Substitutions in a minibinder against photoactive yellow protein

The site on photoactive yellow protein, a bacterial light sensor, posed a problem of mixed chemistry. Nonpolar side chains on its helices and strands lay among asparagines and arginines, so a binder had to cover greasy surface while accommodating polar and charged groups that are costly to take out of water.

Target sequence: MSKFIDPNILGKLGTLAQAEADGYPFGIVKVDESGKILLYNKYESELANVPIQTAVGKNFFTEVAICTNNRIFYGRFKEGMISGDLDIAFNYVFTYKMKPTNVVIHLYHDKGTNSNWIFVKLR

Starting binder, 71 residues: SREARIVKTSIPIIRDVAENSNDLDTLIIALPGTLFLLHYLPDYITPEERAELNALQEELEDRIEAVEAAQ

Predicted starting complex, target first:
């Protein structure tokens, strides 16, 4: 499992605003413990073909990225919410409009800010 | 109907992937296939086909975890 997020980025998640998030060459999605999208960066919006304003406020797993609503993705997120520990990376395939896209996923819970993050990189 | 034919032809393909593939990406793609049939075509699925699709979804999830652990 290849974790790909620079520790310096992980250290500033508490102050990461939309404008800065939009500058990164990978997907950044902030969610609450239920999966509700709080921040959805430009990279992910373009990759998924989902407008940012459409995504924010919706559930990532059950409304925006339905292909993740299984034990492999959403299940691992939920286990992390129960345990309070989430810092895992795994290969996945997103099916945007049934078009398969090979990605690496990094699920991260930032204990300092009590925030949850989904990072998406093409592979 | 066309939809019922899609279900009948898709199930054997998904079953073969679940039982025989050791390619992680192939297994992961098959999960959306089962979700598509169950979520978008529910009226075209017999009770027997629904039971098999549910079992295949669980099998795919188990196989993905096993293949990941072996890599």
């Amino acid at each position: 499992m290849s974790k790909f997020i620079d520790p310096n980025i992980l250290g500033k998640l508490g102050t990461l605003a939309q404008a800065e998030a939009d500058g990164y060459p990978f997907g950044i999605v902030k969610v609450d413990e239920s999966g509700k999208i709080l921040l959805y960066n430009k990279y992910e919006s373009e990759l998924a073909n989902v407008p940012i304003q459409t995504a924010v406020g919706k559930n990532f797993f059950t409304e925006v990225a339905i292909c993740t609503n299984n034990r492999i993705f959403y299940g691992r997120f939920k286990e992390g919410m129960i345990s309070g520990d989430l810092d895992i990376a795994f290969n996945y395939v997103f099916t945007y409009k049934m078009k398969p896209t090979n990605v690496v996923i990094h699920l991260y819970h930032d204990k300092g800010t009590n925030s949850n993050w989904i990072f998406v990189k093409l592979r | 109907s066309r939809e019922a034919r899609i279900v009948k032809t898709s199930i054997p393909i998904i079953r073969d992937v679940a039982e025989n593939s050791n390619d992680l990406d192939t297994l992961i793609i098959a999960l959306p296939g089962t979700l598509f049939l169950l979520h978008y075509l529910p009226d075209y699925i017999t009770p027997e086909e629904r039971a098999e699709l549910n079992a295949l979804q669980e099998e795919l999830e188990d196989r993905i975890e096993a293949v990941e652990a072996a890599q």

In the starting design, binder helix 2 lay across the target strand bearing Asn91, Tyr92 and Val93, while helix 3 faced target Arg71, Ile72 and Arg76. All structures and binding effects here were model predictions, and experiments might show otherwise. Each variant was made from, and compared with, the best design so far, called the parent sequence.

Variant 1. Leu24 to Glu and Leu35 to Ser were made together in binder helix 2. Leu24 had no stable partner, and Leu35 only grazed target Ile66 and Asn69. Predicted affinity improved over the starting design, and this variant became the parent sequence. Ser35 sat against target Cys67 and hydrogen-bonded to Asn70 and the backbone of Asn69. Binder His39 gained contact with target Asn69, and Glu24 brushed target Asn91. A small hydroxyl group probably suited this polar loop better than a hydrocarbon, although the pairing left each substitution's share unresolved.

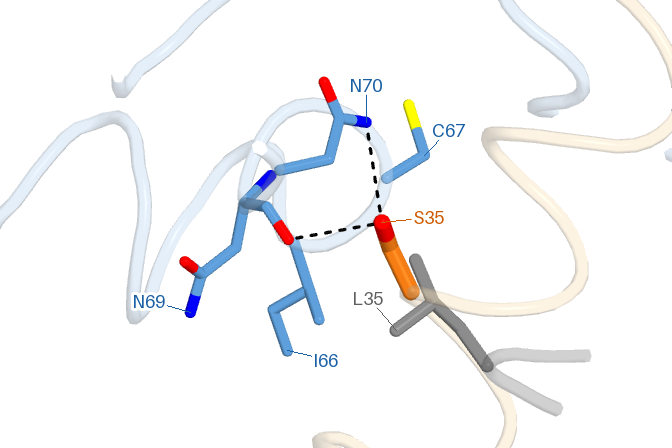
Binder Leu35 (gray) to Ser (orange), with target Ile66, Cys67, Asn69 and Asn70 in blue. Only one of the repeated predictions is pictured each time, with dashes for its possible hydrogen bonds; a bond that most other predictions lack is treated as absent in the text.

Variant 2. Leu31 to Val shortened a helix 2 side chain that rested on target Asn70 and Ile72. With this substitution, the binder was expected to bind less tightly. Val31 kept Asn70 but no longer reached Ile72. Binder Ser35 lost its contact with target Cys67 and its hydrogen bond to Asn70, though binder Ile29 picked up target Pro100. Leucine's length seemed necessary to span the target's loop and the adjoining helix.

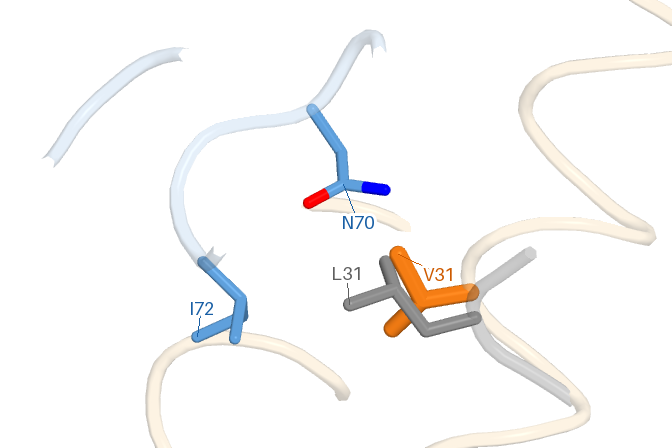
Binder Leu31 to Val, beside target Asn70 and Ile72.

Variant 3. Glu24 to Tyr put an aromatic ring at a helix 2 position that lightly touched target Asn91. For this variant, predicted affinity held steady, and the parent sequence was kept. Tyr24 skimmed target Phe90 and Asn91, while the salt bridge from binder Asp25 to target Arg123 disappeared. That bridge may have contributed little, or the ring may have offset its loss.

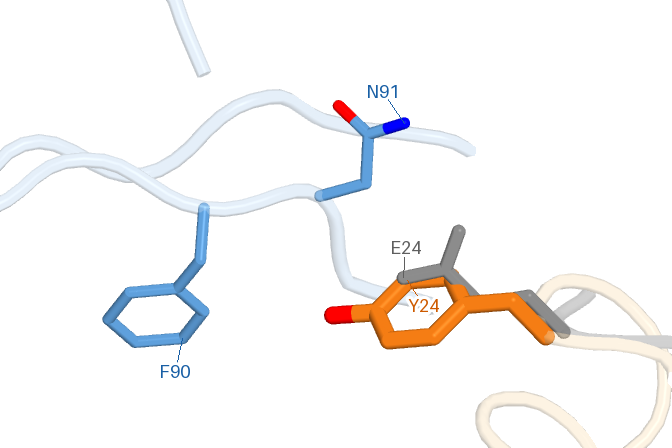
Binder Glu24 to Tyr, near target Phe90 and Asn91.

Variant 4. Glu24 to Tyr was combined with Tyr40 to Val, both in helix 2. Glu24 had grazed target Asn91, and Tyr40 had leaned on target Ile66. The pair was predicted to be affinity-neutral and was not carried forward. Tyr24 now lay against Asn91 and hydrogen-bonded to its backbone, while binder Ile28 lost touch with that residue. Val40 still reached Ile66, suggesting that a smaller nonpolar group could serve there.

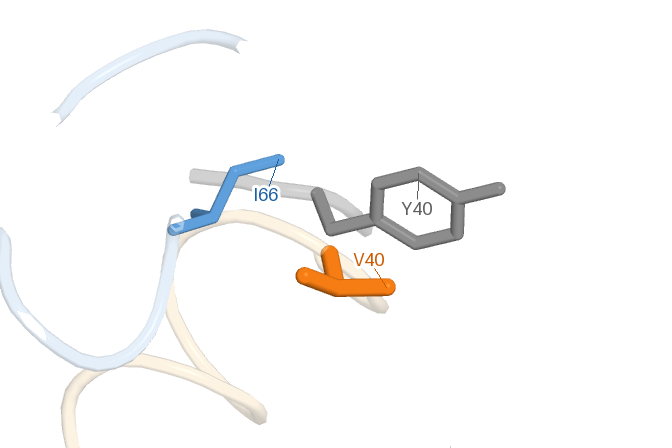
Binder Tyr40 to Val, beside target Ile66.

Variant 5. Ser1 to Asn changed the binder's first residue, in a loop with no lasting target contact. Computed affinity stayed at about the level of the parent sequence, which was retained. Asn1 found no partner either, as was reasonable for an exchange of polar residues away from the interface.

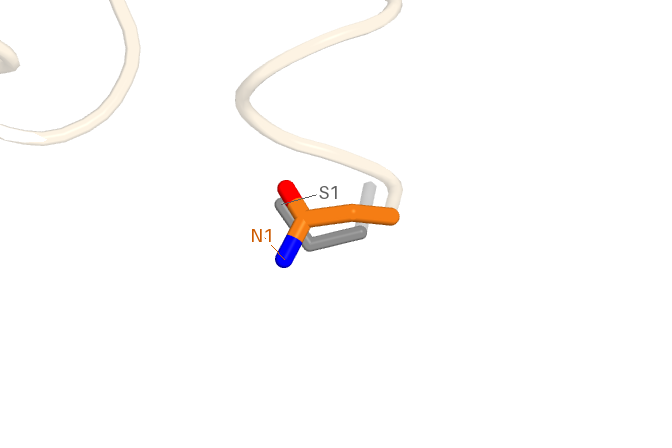
Binder Ser1 to Asn, with no target residue near enough to draw.

Variant 6. Glu61 to Arg reversed a charge in helix 3. Glu61 had formed a salt bridge with target Arg71, hydrogen-bonded to its backbone, and lain against both Arg71 and Ile72. With arginine, the binder was expected to bind far less tightly. No reliable bound arrangement emerged, so new contacts could not be assigned. Repulsion from Arg71 and the loss of a hydrogen-bond acceptor were plausible causes.

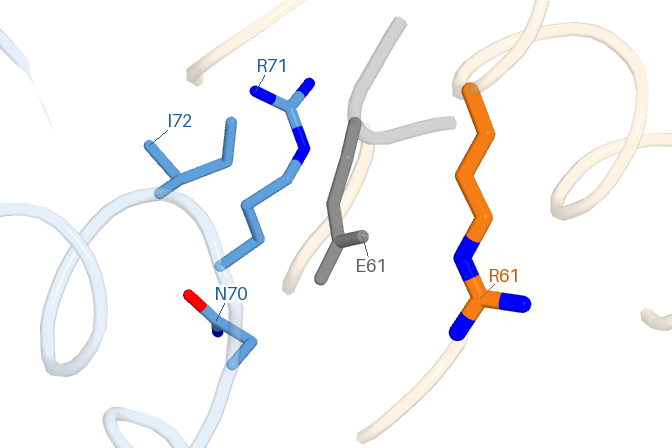
Binder Glu61 to Arg, with target Asn70, Arg71 and Ile72.

Variant 7. Thr9 to Glu in helix 1 accompanied Ser35 to Leu in helix 2. Thr9 had no regular partner, whereas Ser35 touched target Cys67 and hydrogen-bonded to Asn69 and Asn70. For this variant, modelled affinity declined. Glu9 stayed out of the interface, and Leu35 kept only Cys67. Binder Pro32 shifted from target Tyr92 to Thr95, and binder His39 left target Asn69. The missing hydroxyl was the likelier cause, though this pair could not establish that.

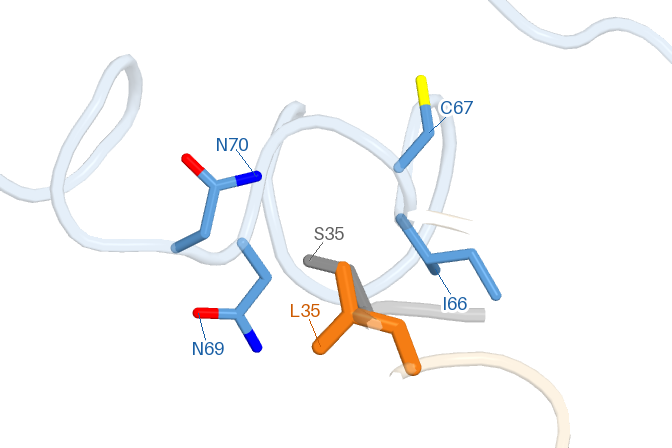
Binder Ser35 to Leu, with target Ile66, Cys67, Asn69 and Asn70.

Variant 8. Ile28 to Leu moved the branch point of a helix 2 side chain that covered target Asn91, Tyr92 and Val93. The substitution was predicted to enhance affinity and joined Glu24 and Ser35 in the parent sequence. Leu28 covered the same residues, and binder Ile29 gained target Pro100. That contact had also appeared in the unfavorable variant 2, so the contacts alone did not explain the gain. Branching farther from the backbone may have fitted the strand better, and leucine also tends to favor helices.

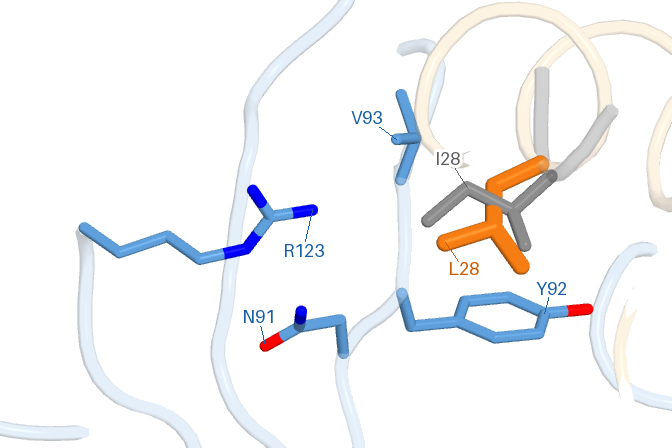
Binder Ile28 to Leu, with target Asn91, Tyr92, Val93 and Arg123.

Variant 9. His39 to Met in helix 2 was paired with Gln57 to Asn in helix 3. His39 had rested on target Ile66 and Asn69, and Gln57 had brushed target Asn69 and Asn70. Predicted affinity diminished relative to the parent sequence. Met39 retained only Ile66, and Asn57 had no steady partner. Binder Ser35 lost target Cys67 and the Asn69 backbone, and binder Pro32 traded target Tyr92 for Thr95. New contacts from binder Asp25 to target Val93 and from binder Tyr40 to target Tyr96 apparently did not make up for the looser hold on the loop. Neither substitution could be blamed alone.

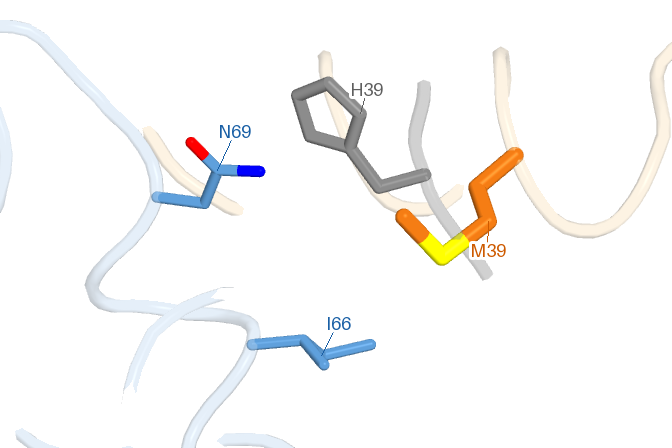
Binder His39 to Met, beside target Ile66 and Asn69.

Variant 10. Ser35 to Asp and Phe36 to Tyr altered neighbors in helix 2. Ser35 had engaged target Cys67, Asn69 and Asn70, while Phe36 had no persistent contact. With these substitutions, the binder was expected to bind less tightly. Asp35 kept only the hydrogen bond to Asn70, Tyr36 found no partner, and binder Pro32 lost target Tyr92. Unlike a hydroxyl, a carboxylate cannot donate a hydrogen bond, which might explain the lost link to the Asn69 backbone, although an effect of Tyr36 was not excluded.

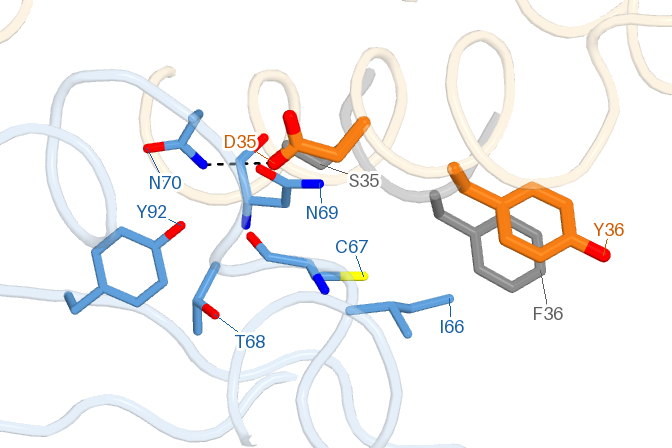
Binder Ser35 to Asp and Phe36 to Tyr, with target Ile66 through Asn70 and Tyr92.

Variant 11. Leu28 to Ala and Ile29 to Leu changed the part of helix 2 facing the target's strands. Leu28 had covered target Asn91, Tyr92 and Val93, and Ile29 had touched target Val93 and Pro100. For this variant, predicted affinity fell sharply. Ala28 scarcely reached Val93, Leu29 kept only Pro100, and binder Glu24 lost a hydrogen bond that it made to Asn91 in the parent sequence. The pair probably left much of the strand surface uncovered.

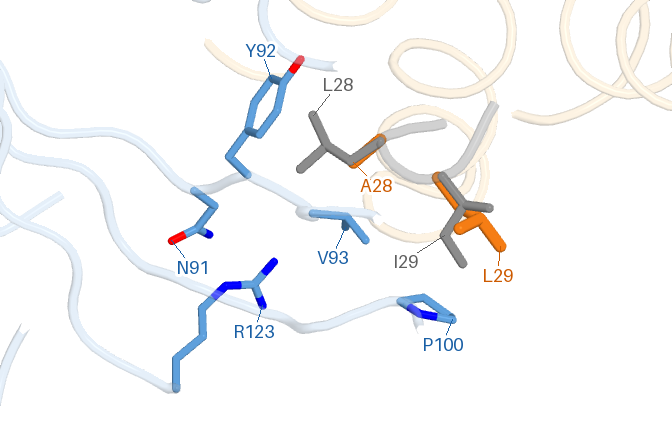
Binder Leu28 to Ala and Ile29 to Leu, with target Asn91, Tyr92, Val93 and Pro100.

Variant 12. Ser35 to Leu, this time alone, removed the helix 2 hydroxyl that sat by target Cys67 and bonded to Asn69 and Asn70. The substitution was computed to be affinity-reducing. Leu35 lay against Asn69 without hydrogen bonds, binder His39 lost that residue, and binder Pro32 again moved from target Tyr92 to Thr95. This isolated the value of serine over leucine, which likely came from both its hydrogen bonding and the close approach its size allowed.

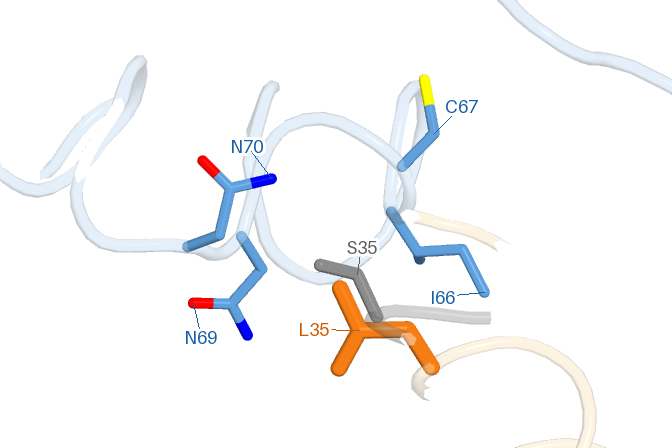
Binder Ser35 to Leu, near target Ile66, Cys67, Asn69 and Asn70.

Variant 13. His39 to Gln replaced the helix 2 ring resting on target Ile66 and Asn69 with a flexible amide. Modelled affinity dropped below that of the parent sequence. Gln39 kept those partners and added a hydrogen bond to Asn69, but binder Ser35 lost its bond to target Asn70, and binder Pro32 lost target Tyr92. The new hydrogen bond seemed to be worth less than the neighboring interactions that went missing.

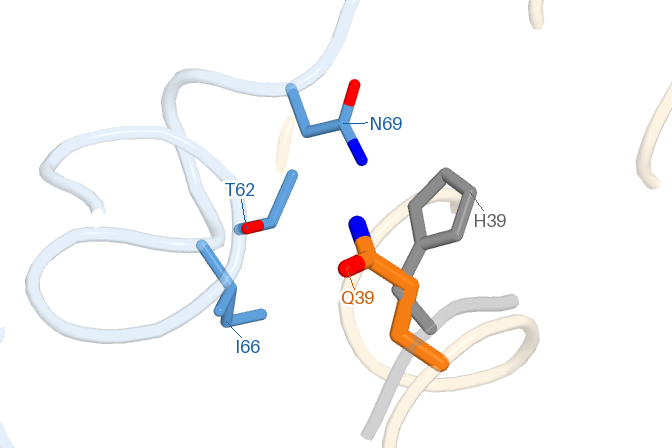
Binder His39 to Gln, with target Thr62, Ile66 and Asn69.

Variant 14. Ile64 to Tyr enlarged a helix 3 side chain that met target Ile72. With tyrosine there, weaker binding was expected. Tyr64 still met Ile72, and binder Phe36 gained target Ile66. However, binder Ile29 lost target Val93 and Pro100, and binder Ser35 lost its bond to the backbone of target Asn69. These changes along helix 2 suggested that the bulky ring had altered how the whole binder was seated.

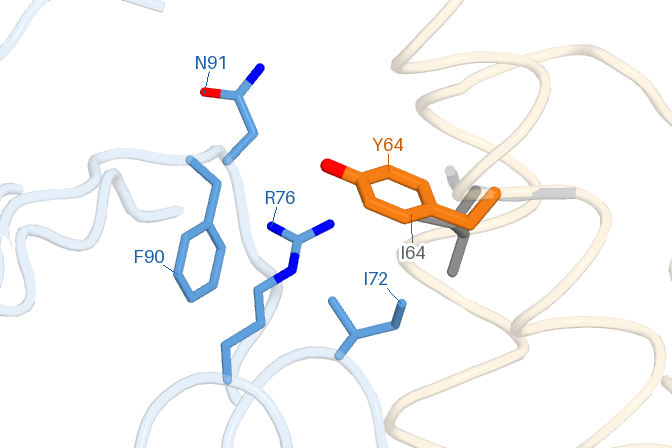
Binder Ile64 to Tyr, with target Ile72, Arg76, Phe90 and Asn91.

Variant 15. Leu28 to Ile was combined with Ser35 to Ala in helix 2. Leu28 had covered target Asn91 through Val93, and Ser35 had engaged target Cys67, Asn69 and Asn70. For this variant, computed affinity declined steeply. Ile28 kept Tyr92 and Val93 but lost Asn91, and Ala35 made no stable contact. Binder Glu24, Pro32 and His39 lost their interactions with target Asn91, Tyr92 and Asn69, respectively, with Pro32 moving to target Thr95. Small size alone appeared insufficient at position 35, though variant 8 implied that the return to isoleucine also carried a cost.

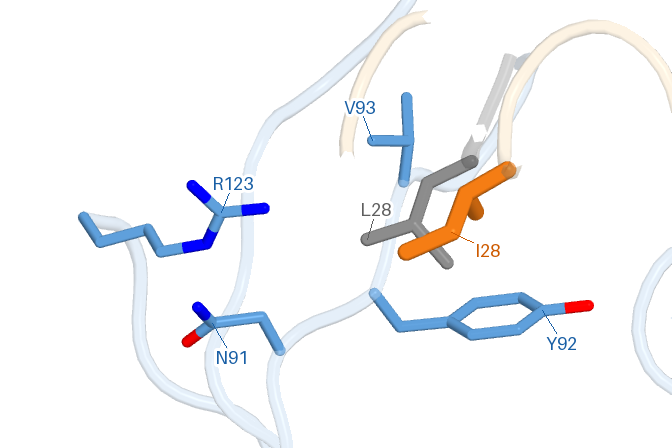
Binder Leu28 to Ile, with target Asn91, Tyr92, Val93 and Arg123.

Variant 16. Ile29 to Phe introduced a ring where helix 2 touched target Val93 and Pro100. The substitution was predicted to be affinity-neutral, and the parent sequence stood. Phe29 contacted Pro100 but not Val93. Aromatic rings often sit well against proline, which may have balanced the loss.

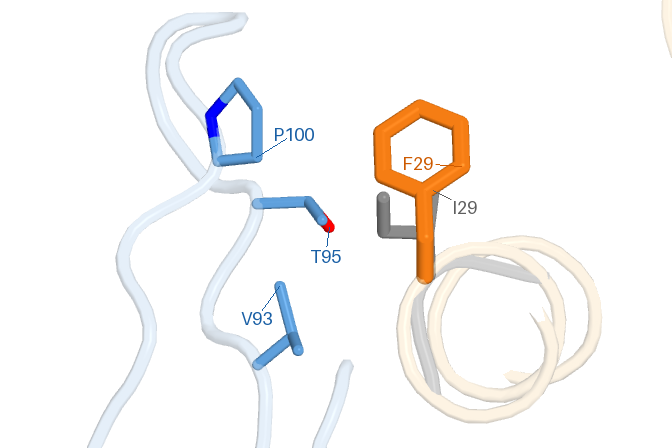
Binder Ile29 to Phe, near target Val93, Thr95 and Pro100.

Variant 17. Ser35 to Arg placed a long, charged side chain at the helix 2 position that engaged target Cys67, Asn69 and Asn70. Predicted affinity was lower than that of the parent sequence. Arg35 retained only the hydrogen bond to the Asn69 backbone. Binder Phe36 gained target Ile66 and Cys67, but binder Pro32 and His39 lost target Tyr92 and Asn69, respectively. Arginine could donate hydrogen bonds but was probably too large to reproduce serine's fit.

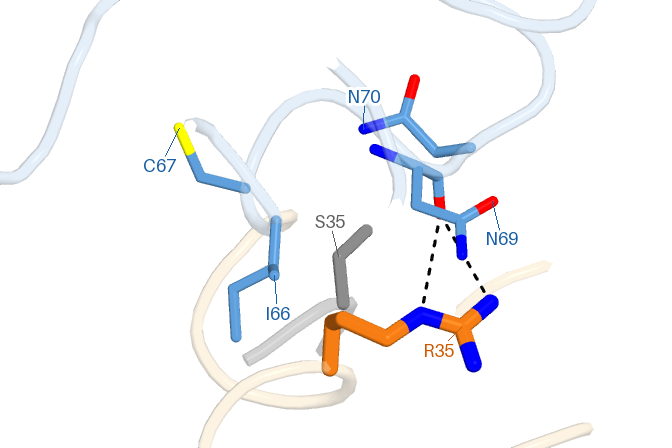
Binder Ser35 to Arg, with target Ile66, Cys67, Asn69 and Asn70.

Variant 18. Leu28 to Val and Glu61 to Asp shortened side chains in helices 2 and 3. Leu28 had covered target Asn91 through Val93, and Glu61 had held target Arg71 and Ile72. With this pair, the binder was expected to bind much less tightly. Asp61 preserved each kind of interaction that glutamate had made, whereas Val28 lost Asn91. Binder Glu24, Ile29 and Tyr40 lost interactions with target Asn91, Pro100 and Ile66, respectively, while binder Phe36 and Gln57 gained target Met98 and Asn70. Poorer strand coverage, a shift to accommodate the shorter acid, or both could have been responsible.

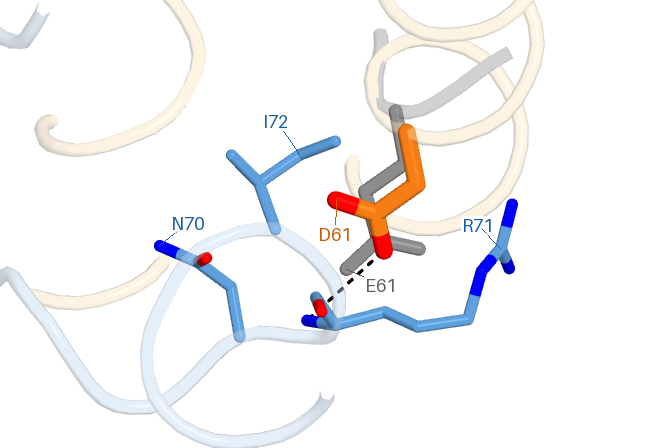
Binder Glu61 to Asp, with target Asn70, Arg71 and Ile72.

Variant 19. Ser35 to Leu in helix 2 and Gln57 to Met in helix 3 made the surface facing the target's loop less polar. Ser35 had touched target Cys67 and bonded to Asn69 and Asn70, and Gln57 had grazed the same asparagines. For this variant, predicted affinity declined. Leu35 lay against Cys67 and Asn69 without hydrogen bonds, and Met57 only skimmed Asn70. Binder His39 and Tyr40 lost target Asn69 and Ile66, respectively, and binder Pro32 slid from target Tyr92 to Thr95. The resemblance to variant 12 suggested that added nonpolar surface could not replace the serine.

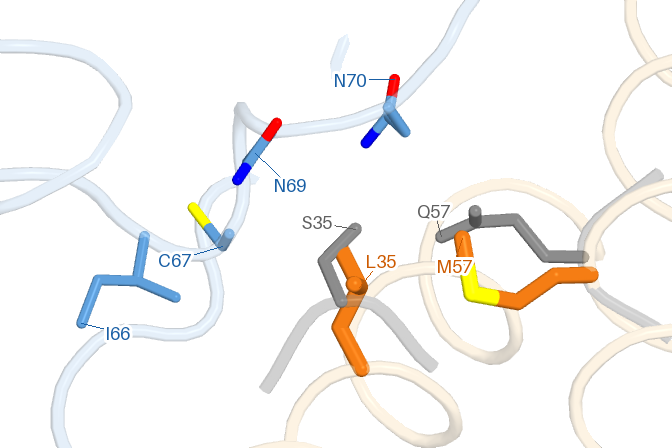
Binder Ser35 to Leu and Gln57 to Met, with target Ile66, Cys67, Asn69 and Asn70.

The best design overall was variant 8, carrying Leu24 to Glu, Ile28 to Leu and Leu35 to Ser. It was predicted to bind far better than the starting design, and its interface was modelled with confidence.

Final binder sequence: SREARIVKTSIPIIRDVAENSNDEDTLLIALPGTSFLLHYLPDYITPEERAELNALQEELEDRIEAVEAAQ

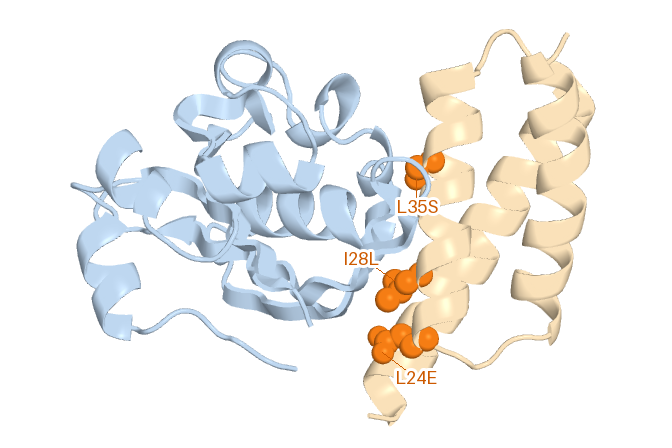
The final complex, with the target in pale blue, the binder in pale orange and the side chains that differ from the start as orange spheres.

Along binder helix 2, the predictions favored nonpolar packing beside a small hydrogen-bonding group. Leucine was preferred at position 28, over target Asn91, Tyr92 and Val93, and at position 31, reaching target Asn70 and Ile72. Serine was preferred at position 35, where it bonded to the target's Asn69 and Asn70 loop, with histidine nearby at 39. On helix 3, the favored design kept isoleucine at 64 against target Ile72 and glutamate at 61 against target Arg71. Binder Asp62, Glu65 and Glu68 also paired with target arginines but were never varied. Binder positions 1, 24, 29 and 40 each tolerated at least one alternative.

The predictions argued against a positive charge at binder position 61, tyrosine's bulk at 64, glutamine at 39 and a shorter side chain at 31. Variants that shortened Leu28 fared very poorly, though each carried a second substitution, and every variant that replaced Ser35 fared worse. Overall, they favored a binder that covered the target's strand, hydrogen-bonded to its loop and offered acids to its arginines, without gaining one contact at the expense of its neighbors.